# Substitutions in a minibinder against ribosomal RNA small subunit methyltransferase G

The target was ribosomal RNA small subunit methyltransferase G from Pseudomonadota.

Target sequence: MTTTVSEIETFGPEEFLATMNVPRETLDGLRVYVRVLLDWQERLNLVGQSTIPDLWRRHILDSAQILQHIPDWQTRPRVWADLGTGAGFPGMVLALMGAGHVHLFEKSPRKCQFLRAAAEASGADVSVHEGHSDEFEAGAVDVLVSRACAPLNRLLGLAAPFFGPNSVAYFHKGQNLDDELTEATKYWNMETKIFQSCTDPRGRLIRVKGLRNVR

Starting minibinder: MSRSKRNFLVYLRRALDGGQAEFLGGPDVVTNVRRHFGEEAAAELEAFKRAQGLDPDIDPSSEPHREYFRDPELRERYAAFVRELLARYARR

Here is the predicted structure of the unmutated complex.
């Protein structure tokens, strides 16, 4: 089937459950997270207001789609890092799906307050880090993720200290990925693969392996 | 054992075996200890953190947290305590 989830007019929790084949318990945890997010959204700009009517597609499924590229995620828990998680996307969703422990990096103290409250209420297995990640050793993290709005080269710079031989990164990117990748390969040796987003026909997901400076 | 508890135990063991006790110093670990091992285990961890001069709610990115875990002796002391906690509470 070539129809993307972006073409479904109404996408909510039941459509998410059917799409990702999640147990009801997983869905319940995600619903708690969404409830806390909506409670805090009135005081803190966690997500774009225009995305809220479609949040199960635009945020929840958008985050979870990474797992479709990791076939053994249910039986082999990983240690994850989400670089610039913001409102917890994709990292909070990955933790609630049961993909492993997720380190959430966010510089905003108020967003970190939200992330801790949401994790406590929902049962997400996360660690919230207010600030930078320069204490992590290469290979301490299996999978790096980011949906942050930043150029690919900057994300790679943030990710590089985490990279060991078996590390992999998945970044959400938009239409400019080809140009960003051309620029990034001037500074980085890496193996990449690009996937079409299942939630947004203009969106991309890039997988990065073997990240090393060209020098 | 639930998948959530299994995943947390895998994470704890990996952090301990890898010499990465700083991953275990924040408030989120206390929350997960409470969730999976109960209030008594969480209270022991909180009391230990206070005895070490680490606020139970300490942000892992803060300088007091970083300074504590830079010291190899303190880092190992923390790791040893968490190992002992697991030995006492991580049964089914």
């Amino acid at each position: 089937m070539t129809t993307t989830v972006s073409e479904i007019e109404t996408f909510g929790p039941e459509e998410f459950l059917a799409t990702m084949n999640v147990p009801r318990e997983t869905l319940d945890g995600l619903r708690v997270y969404v409830r806390v997010l909506l409670d805090w959204q009135e005081r803190l700009n966690l997500v774009g207001q225009s995305t809220i009517p479609d949040l199960w597609r635009r945020h929840i499924l958008d985050s979870a789609q990474i797992l479709q590229h990791i076939p053994d995620w249910q039986t082999r828990p990983r240690v994850w890092a989400d670089l610039g998680t913001g409102a917890g996307f994709p990292g909070m969703v990955l933790a609630l799906m049961g993909a492993g422990h997720v380190h959430l990096f966010e510089k905003s103290p108020r967003k970190c307050q939200f992330l801790r409250a949401a994790a406590e209420a929902s049962g997400a297995d996360v660690s919230v880090h207010e600030g930078h990640s320069d204490e992590f050793e290469a290979g301490a993290v299996d999978v790096l993720v980011s949906r942050a709005c930043a150029p690919l080269n900057r994300l790679l710079g943030l990710a590089a200290p985490f990279f060991g031989p078996n590390s992999v990164a998945y970044f959400h990117k938009g239409q400019n990925l080809d140009d960003e990748l051309t620029e990034a390969t001037k500074y980085w040796n890496m193996e990449t693969k690009i996937f079409q987003s299942c939630t947004d026909p203009r969106g991309r997901l890039i997988r990065v392996k073997g990240l090393r400076n060209v020098r | 054992m639930s998948r959530s508890k299994r995943n947390f135990l895998v994470y704890l063991r990996r952090a301990l075996d890898g010499g990465q006790a700083e991953f275990l110093g924040g408030p989120d670990v206390v929350t997960n200890v409470r969730r999976h091992f109960g209030e008594e285990a969480a209270a022991e961890l909180e009391a230990f953190k206070r005895a070490q001069g680490l606020d139970p709610d300490i942000d892992p990115s803060s300088e007091p947290h970083r300074e504590y875990f830079r010291d190899p002796e303190l880092r190992e002391r923390y790791a040893a305590f968490v190992r002992e906690l697991l030995a006492r509470y991580a049964r089914r």

All structures and binding outcomes reported here were computed rather than measured.

## Round 1: E22→Q + N32→H

For the E22→Q + N32→H variant, predicted binding was far stronger than for the starting design, and it became the incumbent. In helix 2, E22 had grazed the target's E135, whereas Q22 rested against E137 and hydrogen-bonded to the A138 backbone. Removing a negative charge beside this acidic loop plausibly helped. In helix 3, N32 had hydrogen-bonded to the target's D125; H32 lay against that residue and bonded to the V126 backbone instead. Either substitution could have supplied the gain.

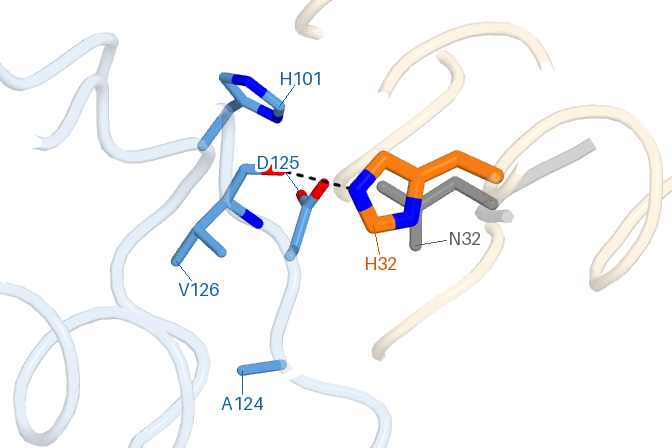
N32→H is shown near target H101, A124, D125 and V126, with the old side chain gray, the new one orange and target residues blue. Only one of the repeated predictions is pictured each time, with dashes for its possible hydrogen bonds; the description keeps to bonds found in a majority of the models.

## Round 2: R35→H

The computed verdict on R35→H was greatly reduced binding, and the incumbent stood. R35, in helix 3, had formed a salt bridge with the target's E120, while H35 made no lasting contact. Histidine, shorter and mostly uncharged, probably could not replace arginine's reach and charge.

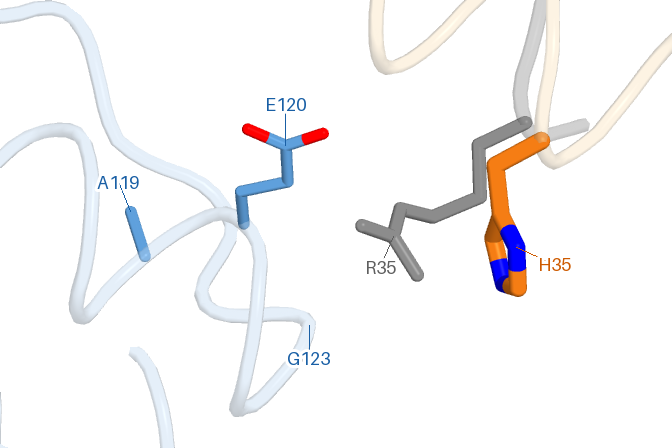
R35→H is shown with target A119, E120 and G123.

## Round 3: R6→M + Y11→F

Taken together, R6→M + Y11→F appeared to favor binding in the model, and both were kept. In helix 1, R6 had only brushed the target's Q74, and M6 had no steady partner. F11 preserved tyrosine's packing against target V79, H101 and H103 but gave up the hydrogen bond to H103, which therefore seemed dispensable. The binder's R3 also gained a hydrogen bond to the target's W73 backbone.

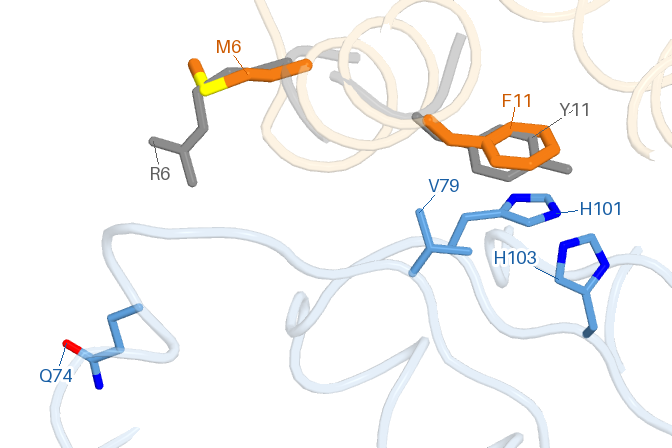
Y11→F and R6→M are shown with target Q74, V79, H101 and H103.

## Round 4: D59→V + R70→W

Introducing D59→V + R70→W brought a steep decline in predicted binding, and neither was retained. The loop residue D59 had sat near the like-charged target E130, and V59 leaned on target R116 instead. In helix 5, R70 had formed a salt bridge with target E137, which tryptophan replaced with no stable contact. That loss, with weakened helix 1 packing on target P77 and V79, may have outweighed any relief of repulsion.

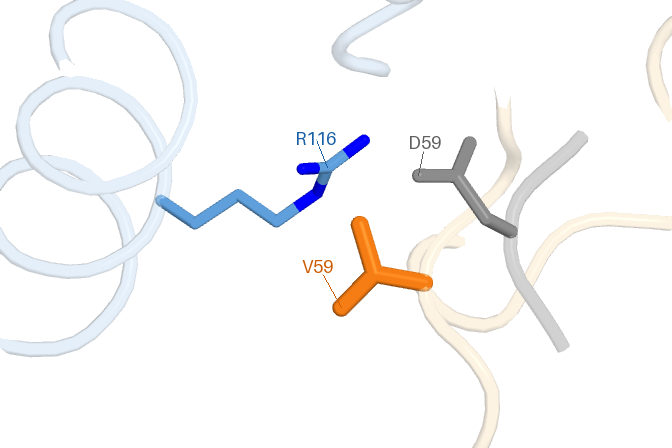
D59→V is shown beside target R116, with the old binder laid onto the new pose.

## Round 5: D28→Q + R35→Q

The D28→Q + R35→Q variant was predicted to bind far worse and was discarded. In helix 3, D28 had contacted the target's S127 and hydrogen-bonded to the V128 backbone, while R35 had skimmed the region around E120 and G123. The variant could not be placed reliably, so its contacts were unknown. Glutamine may have been too long to reproduce aspartate's backbone bond.

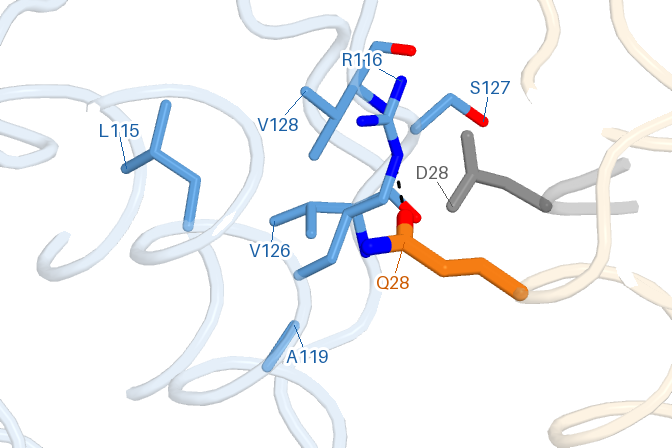
D28→Q is shown with target R116, V126, S127 and V128.

## Round 6: F11→I + Q22→Y

The verdict on F11→I + Q22→Y was sharply reduced predicted binding, leaving the incumbent in place. F11 had covered target V79, H101 and H103, and Q22 had engaged target E137 and the A138 backbone. No dependable pose emerged. Branched isoleucine might have fitted the patch poorly, or tyrosine might have crowded the loop.

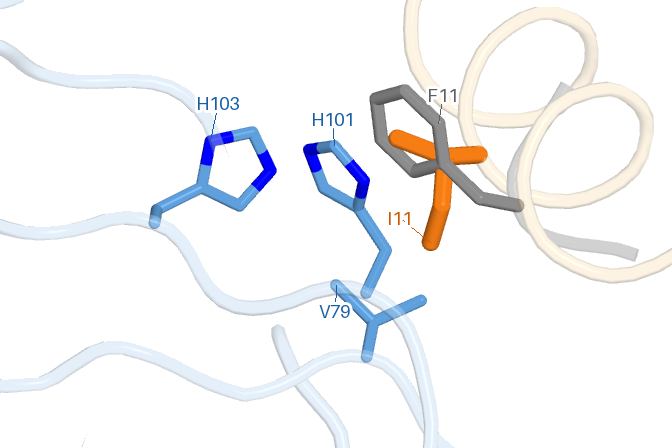
F11→I is shown with target V79, H101 and H103.

## Round 7: F11→L + Q20→S

As a pair, F11→L + Q20→S appeared strongly to disfavor modelled binding and were dropped. Leucine replaced the ring lying on target V79, H101 and H103, and serine shortened a loop residue that had touched target G139. Lost reach at either site was a possible cause, but the pose was too uncertain to tell.

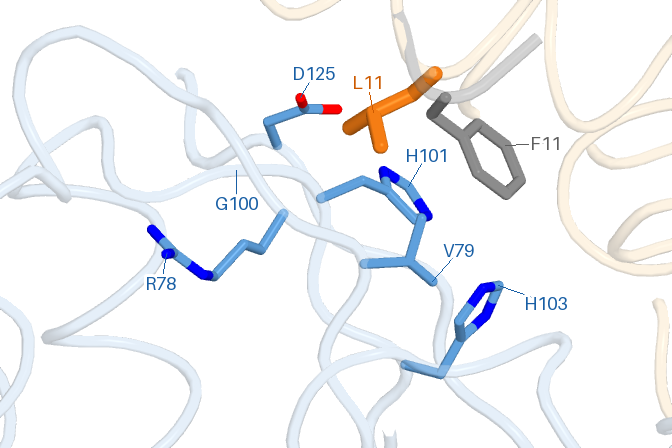
F11→L is shown with target V79, H101, H103 and their neighbors.

## Round 8: V10→I + F11→M + F23→I

With V10→I + F11→M + F23→I came an improvement in predicted binding, and all three entered the incumbent. I10 still lay on the target's P77, and M11 still covered V79, H101 and H103, so that patch did not require an aromatic ring. In helix 2, F23 had contacted target H103, G139, V141 and F162, whereas I23 settled against F136. The binder's R14 gained packing against target G139 and A140. The benefit could not be assigned to any one substitution.

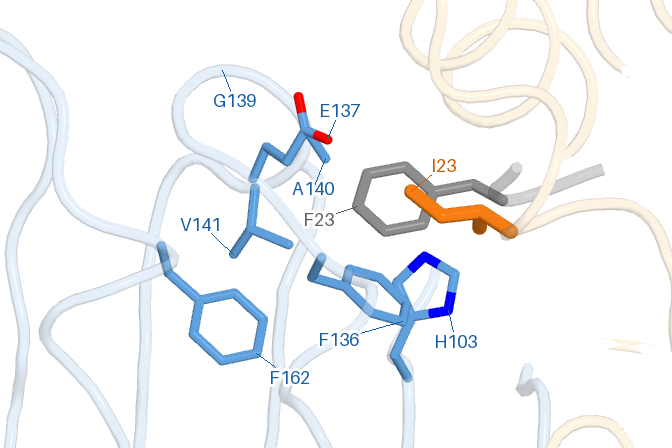
F23→I is shown with target H103, F136, G139, V141 and F162.

## Round 9: R3→Y + I10→Y

For the R3→Y + I10→Y variant, the computed interface was far weaker, and the incumbent remained. In helix 1, R3 had hydrogen-bonded to the backbone of target W73, Q74 and G98, and I10 had rested on P77. No trustworthy pose was obtained. Tyrosine lacks arginine's array of hydrogen-bond donors and might also have been too bulky at position 10.

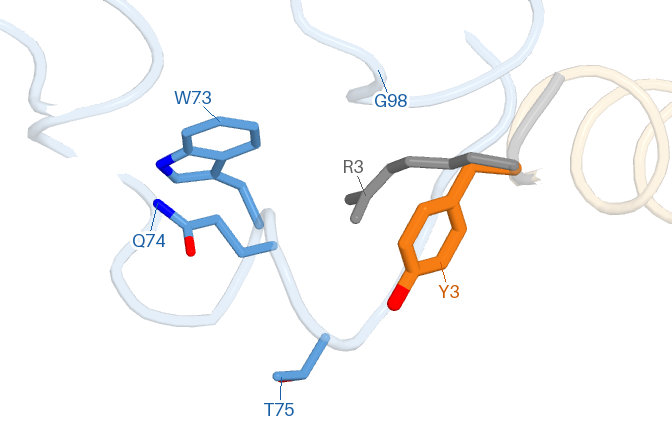
R3→Y is shown with target W73, Q74, T75 and G98, with the variant laid onto the earlier pose.

## Round 10: I58→P + Y68→F

The verdict on I58→P + Y68→F was essentially unchanged predicted binding, so the incumbent was retained. Neither the loop position 58 nor position 68 in helix 5 held a steady target contact before or after, consistent with the neutral result.

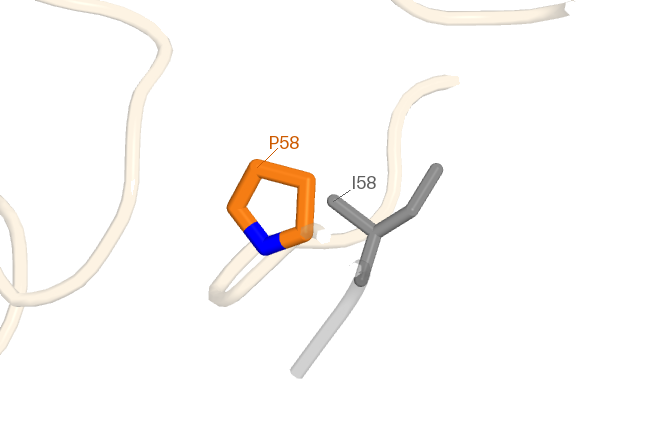
I58→P is shown, with no target residue close enough to be drawn.

## Round 11: I10→M + R14→I

In combination, I10→M + R14→I appeared to disfavor predicted binding heavily and were set aside. I10 had contacted the target's P77, while R14, also in helix 1, had lain along G139 and A140 and paired with D142. The variant's placement was uncertain, but isoleucine could not form that salt bridge, a plausible source of the loss.

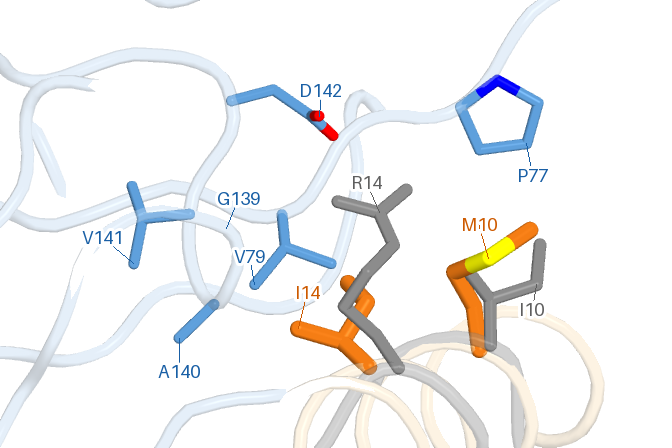
R14→I and I10→M are shown with target P77, G139, A140 and D142, with the variant laid onto the earlier pose.

## Round 12: M11→Y + Q20→E

Introducing M11→Y + Q20→E produced a large fall in computed binding, and the incumbent stood. Y11 contacted target V79, H101 and H103, as methionine had. Q20 had hydrogen-bonded to the backbone of target E137 and A138; E20 lost those bonds and placed a negative charge beside E137. Repulsion was the likelier explanation, although the tyrosine could not be excluded.

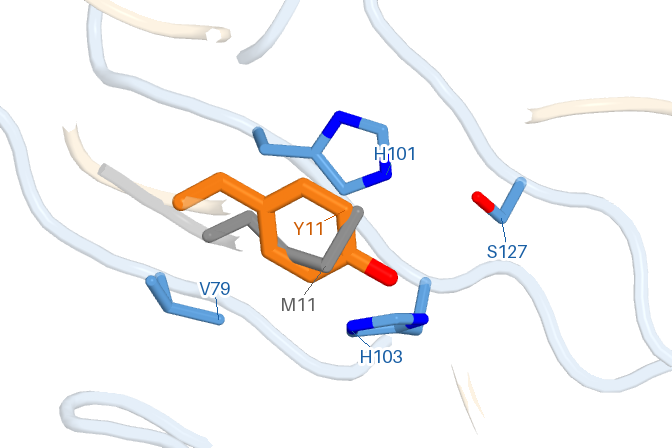
M11→Y is shown with target V79, H101, H103 and S127.

## Round 13: G26→N

The G26→N variant was predicted to bind better and became the incumbent. This loop glycine had made no steady target contact. Asparagine hydrogen-bonded to the target's V128 backbone and to H129, against which it also packed. Since nothing else was substituted, the gain belonged to N26, probably because its short amide reached available polar groups on the target strand.

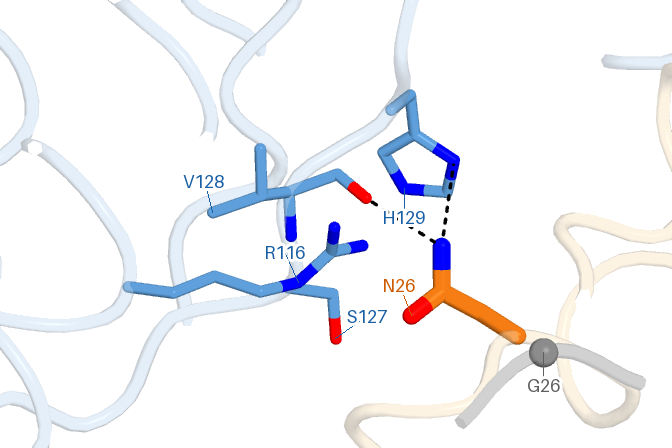
G26→N is shown with target R116, S127, V128 and H129.

## Round 14: M6→W + N26→Y + D28→V

The modelled verdict on M6→W + N26→Y + D28→V was greatly reduced binding, and none was kept. M6 had only grazed the target's P77, but N26 had bonded to V128 and H129, and D28 to the V128 backbone and, by a salt bridge, R116. No credible pose resulted. Replacing these short polar side chains probably dismantled that network.

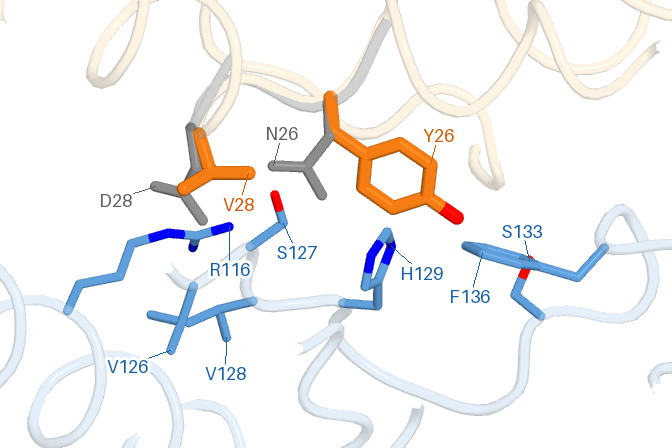
N26→Y and D28→V are shown with target R116, S127, V128 and H129, with the variant laid onto the earlier pose.

## Round 15: M11→S + R35→K + R66→F

Taken together, M11→S + R35→K + R66→F appeared very unfavorable to predicted binding and were rejected. M11 had covered target V79, H101 and H103, R35 had touched G123, and R66 in helix 5 had formed salt bridges with D134 and E135. The pose was unresolved, but serine would offer little packing and phenylalanine no charge.

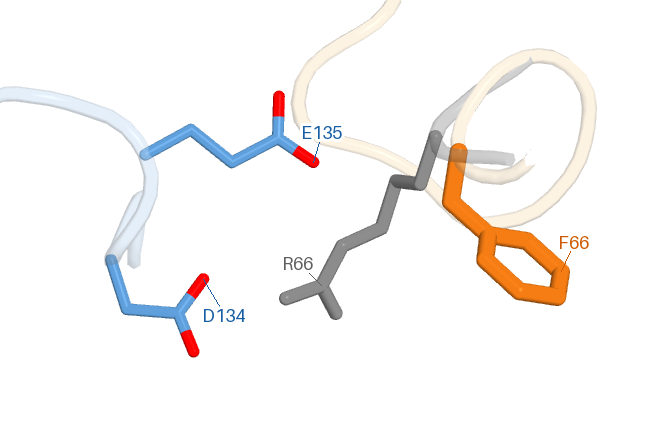
R66→F is shown with target D134 and E135, with the variant laid onto the earlier pose.

## Round 16: R35→K + R66→M

Introducing R35→K + R66→M also gave a severe decline in predicted binding, and the incumbent held. Again there was no reliable pose, this time with M11 intact. Losing the salt bridges to target D134 and E135 was a plausible cause, but lysine's replacement of the arginine against target G123 was common to both rounds and could also have been responsible.

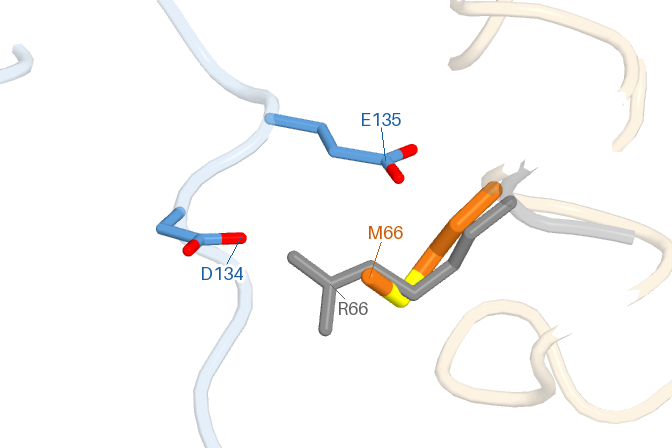
R66→M is shown with target D134 and E135, with the variant laid onto the earlier pose.

## Round 17: N7→Q + R75→P

For the N7→Q + R75→P variant, modelled binding was far worse, and it was not adopted. N7, in helix 1, had hydrogen-bonded to the target's G98 backbone and rested on G100; R75, in helix 6, had scarcely reached target E137. The variant could not be positioned with confidence. The longer amide might have missed its bond, or proline might have disrupted the helix.

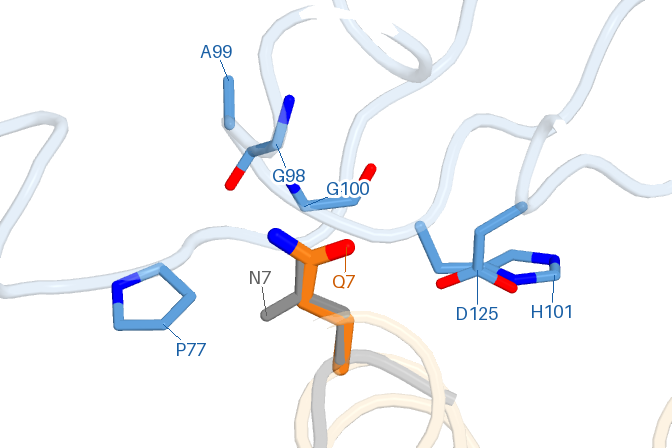
N7→Q is shown with target G98, G100 and their neighbors, with the variant laid onto the earlier pose.

## The resulting design

The best design was that of round 13, carrying R6→M + V10→I + Y11→M + E22→Q + F23→I + G26→N + N32→H. It had a confidently modelled interface and was predicted to bind far better than the starting design.

Final sequence: MSRSKMNFLIMLRRALDGGQAQILGNPDVVTHVRRHFGEEAAAELEAFKRAQGLDPDIDPSSEPHREYFRDPELRERYAAFVRELLARYARR

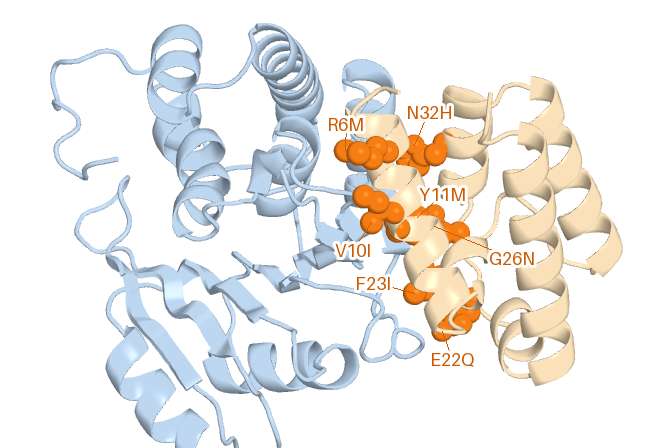
The whole final complex is shown with the target pale blue, the binder pale orange and side chains that differ from the start as orange spheres.

## What the predictions favored

Along helix 1, the predictions favored R3 and N7 bonding to the target backbone at W73, Q74 and G98, and R14 pairing with target D142. Compact nonpolar residues suited the target's P77 (binder V10 or I10), while methionine or phenylalanine at position 11 suited its V79, H101 and H103 patch. The target's acidic D134–A138 loop was best met by neutral amides at binder positions 20 and 22, I23 against its F136, and a positive charge at 66. Along the target's D125–H129 stretch, the favored partners were the polar N26, D28 and H32, with arginine kept nearby at 35.

The predictions argued against acidic residues facing the acidic loop, removal of interface arginines, bulky or nonpolar replacements at 26 and 28, and branched or small residues at 11. Only G26→N and R35→H were tested alone, so the other preferences remained inferences from combined substitutions.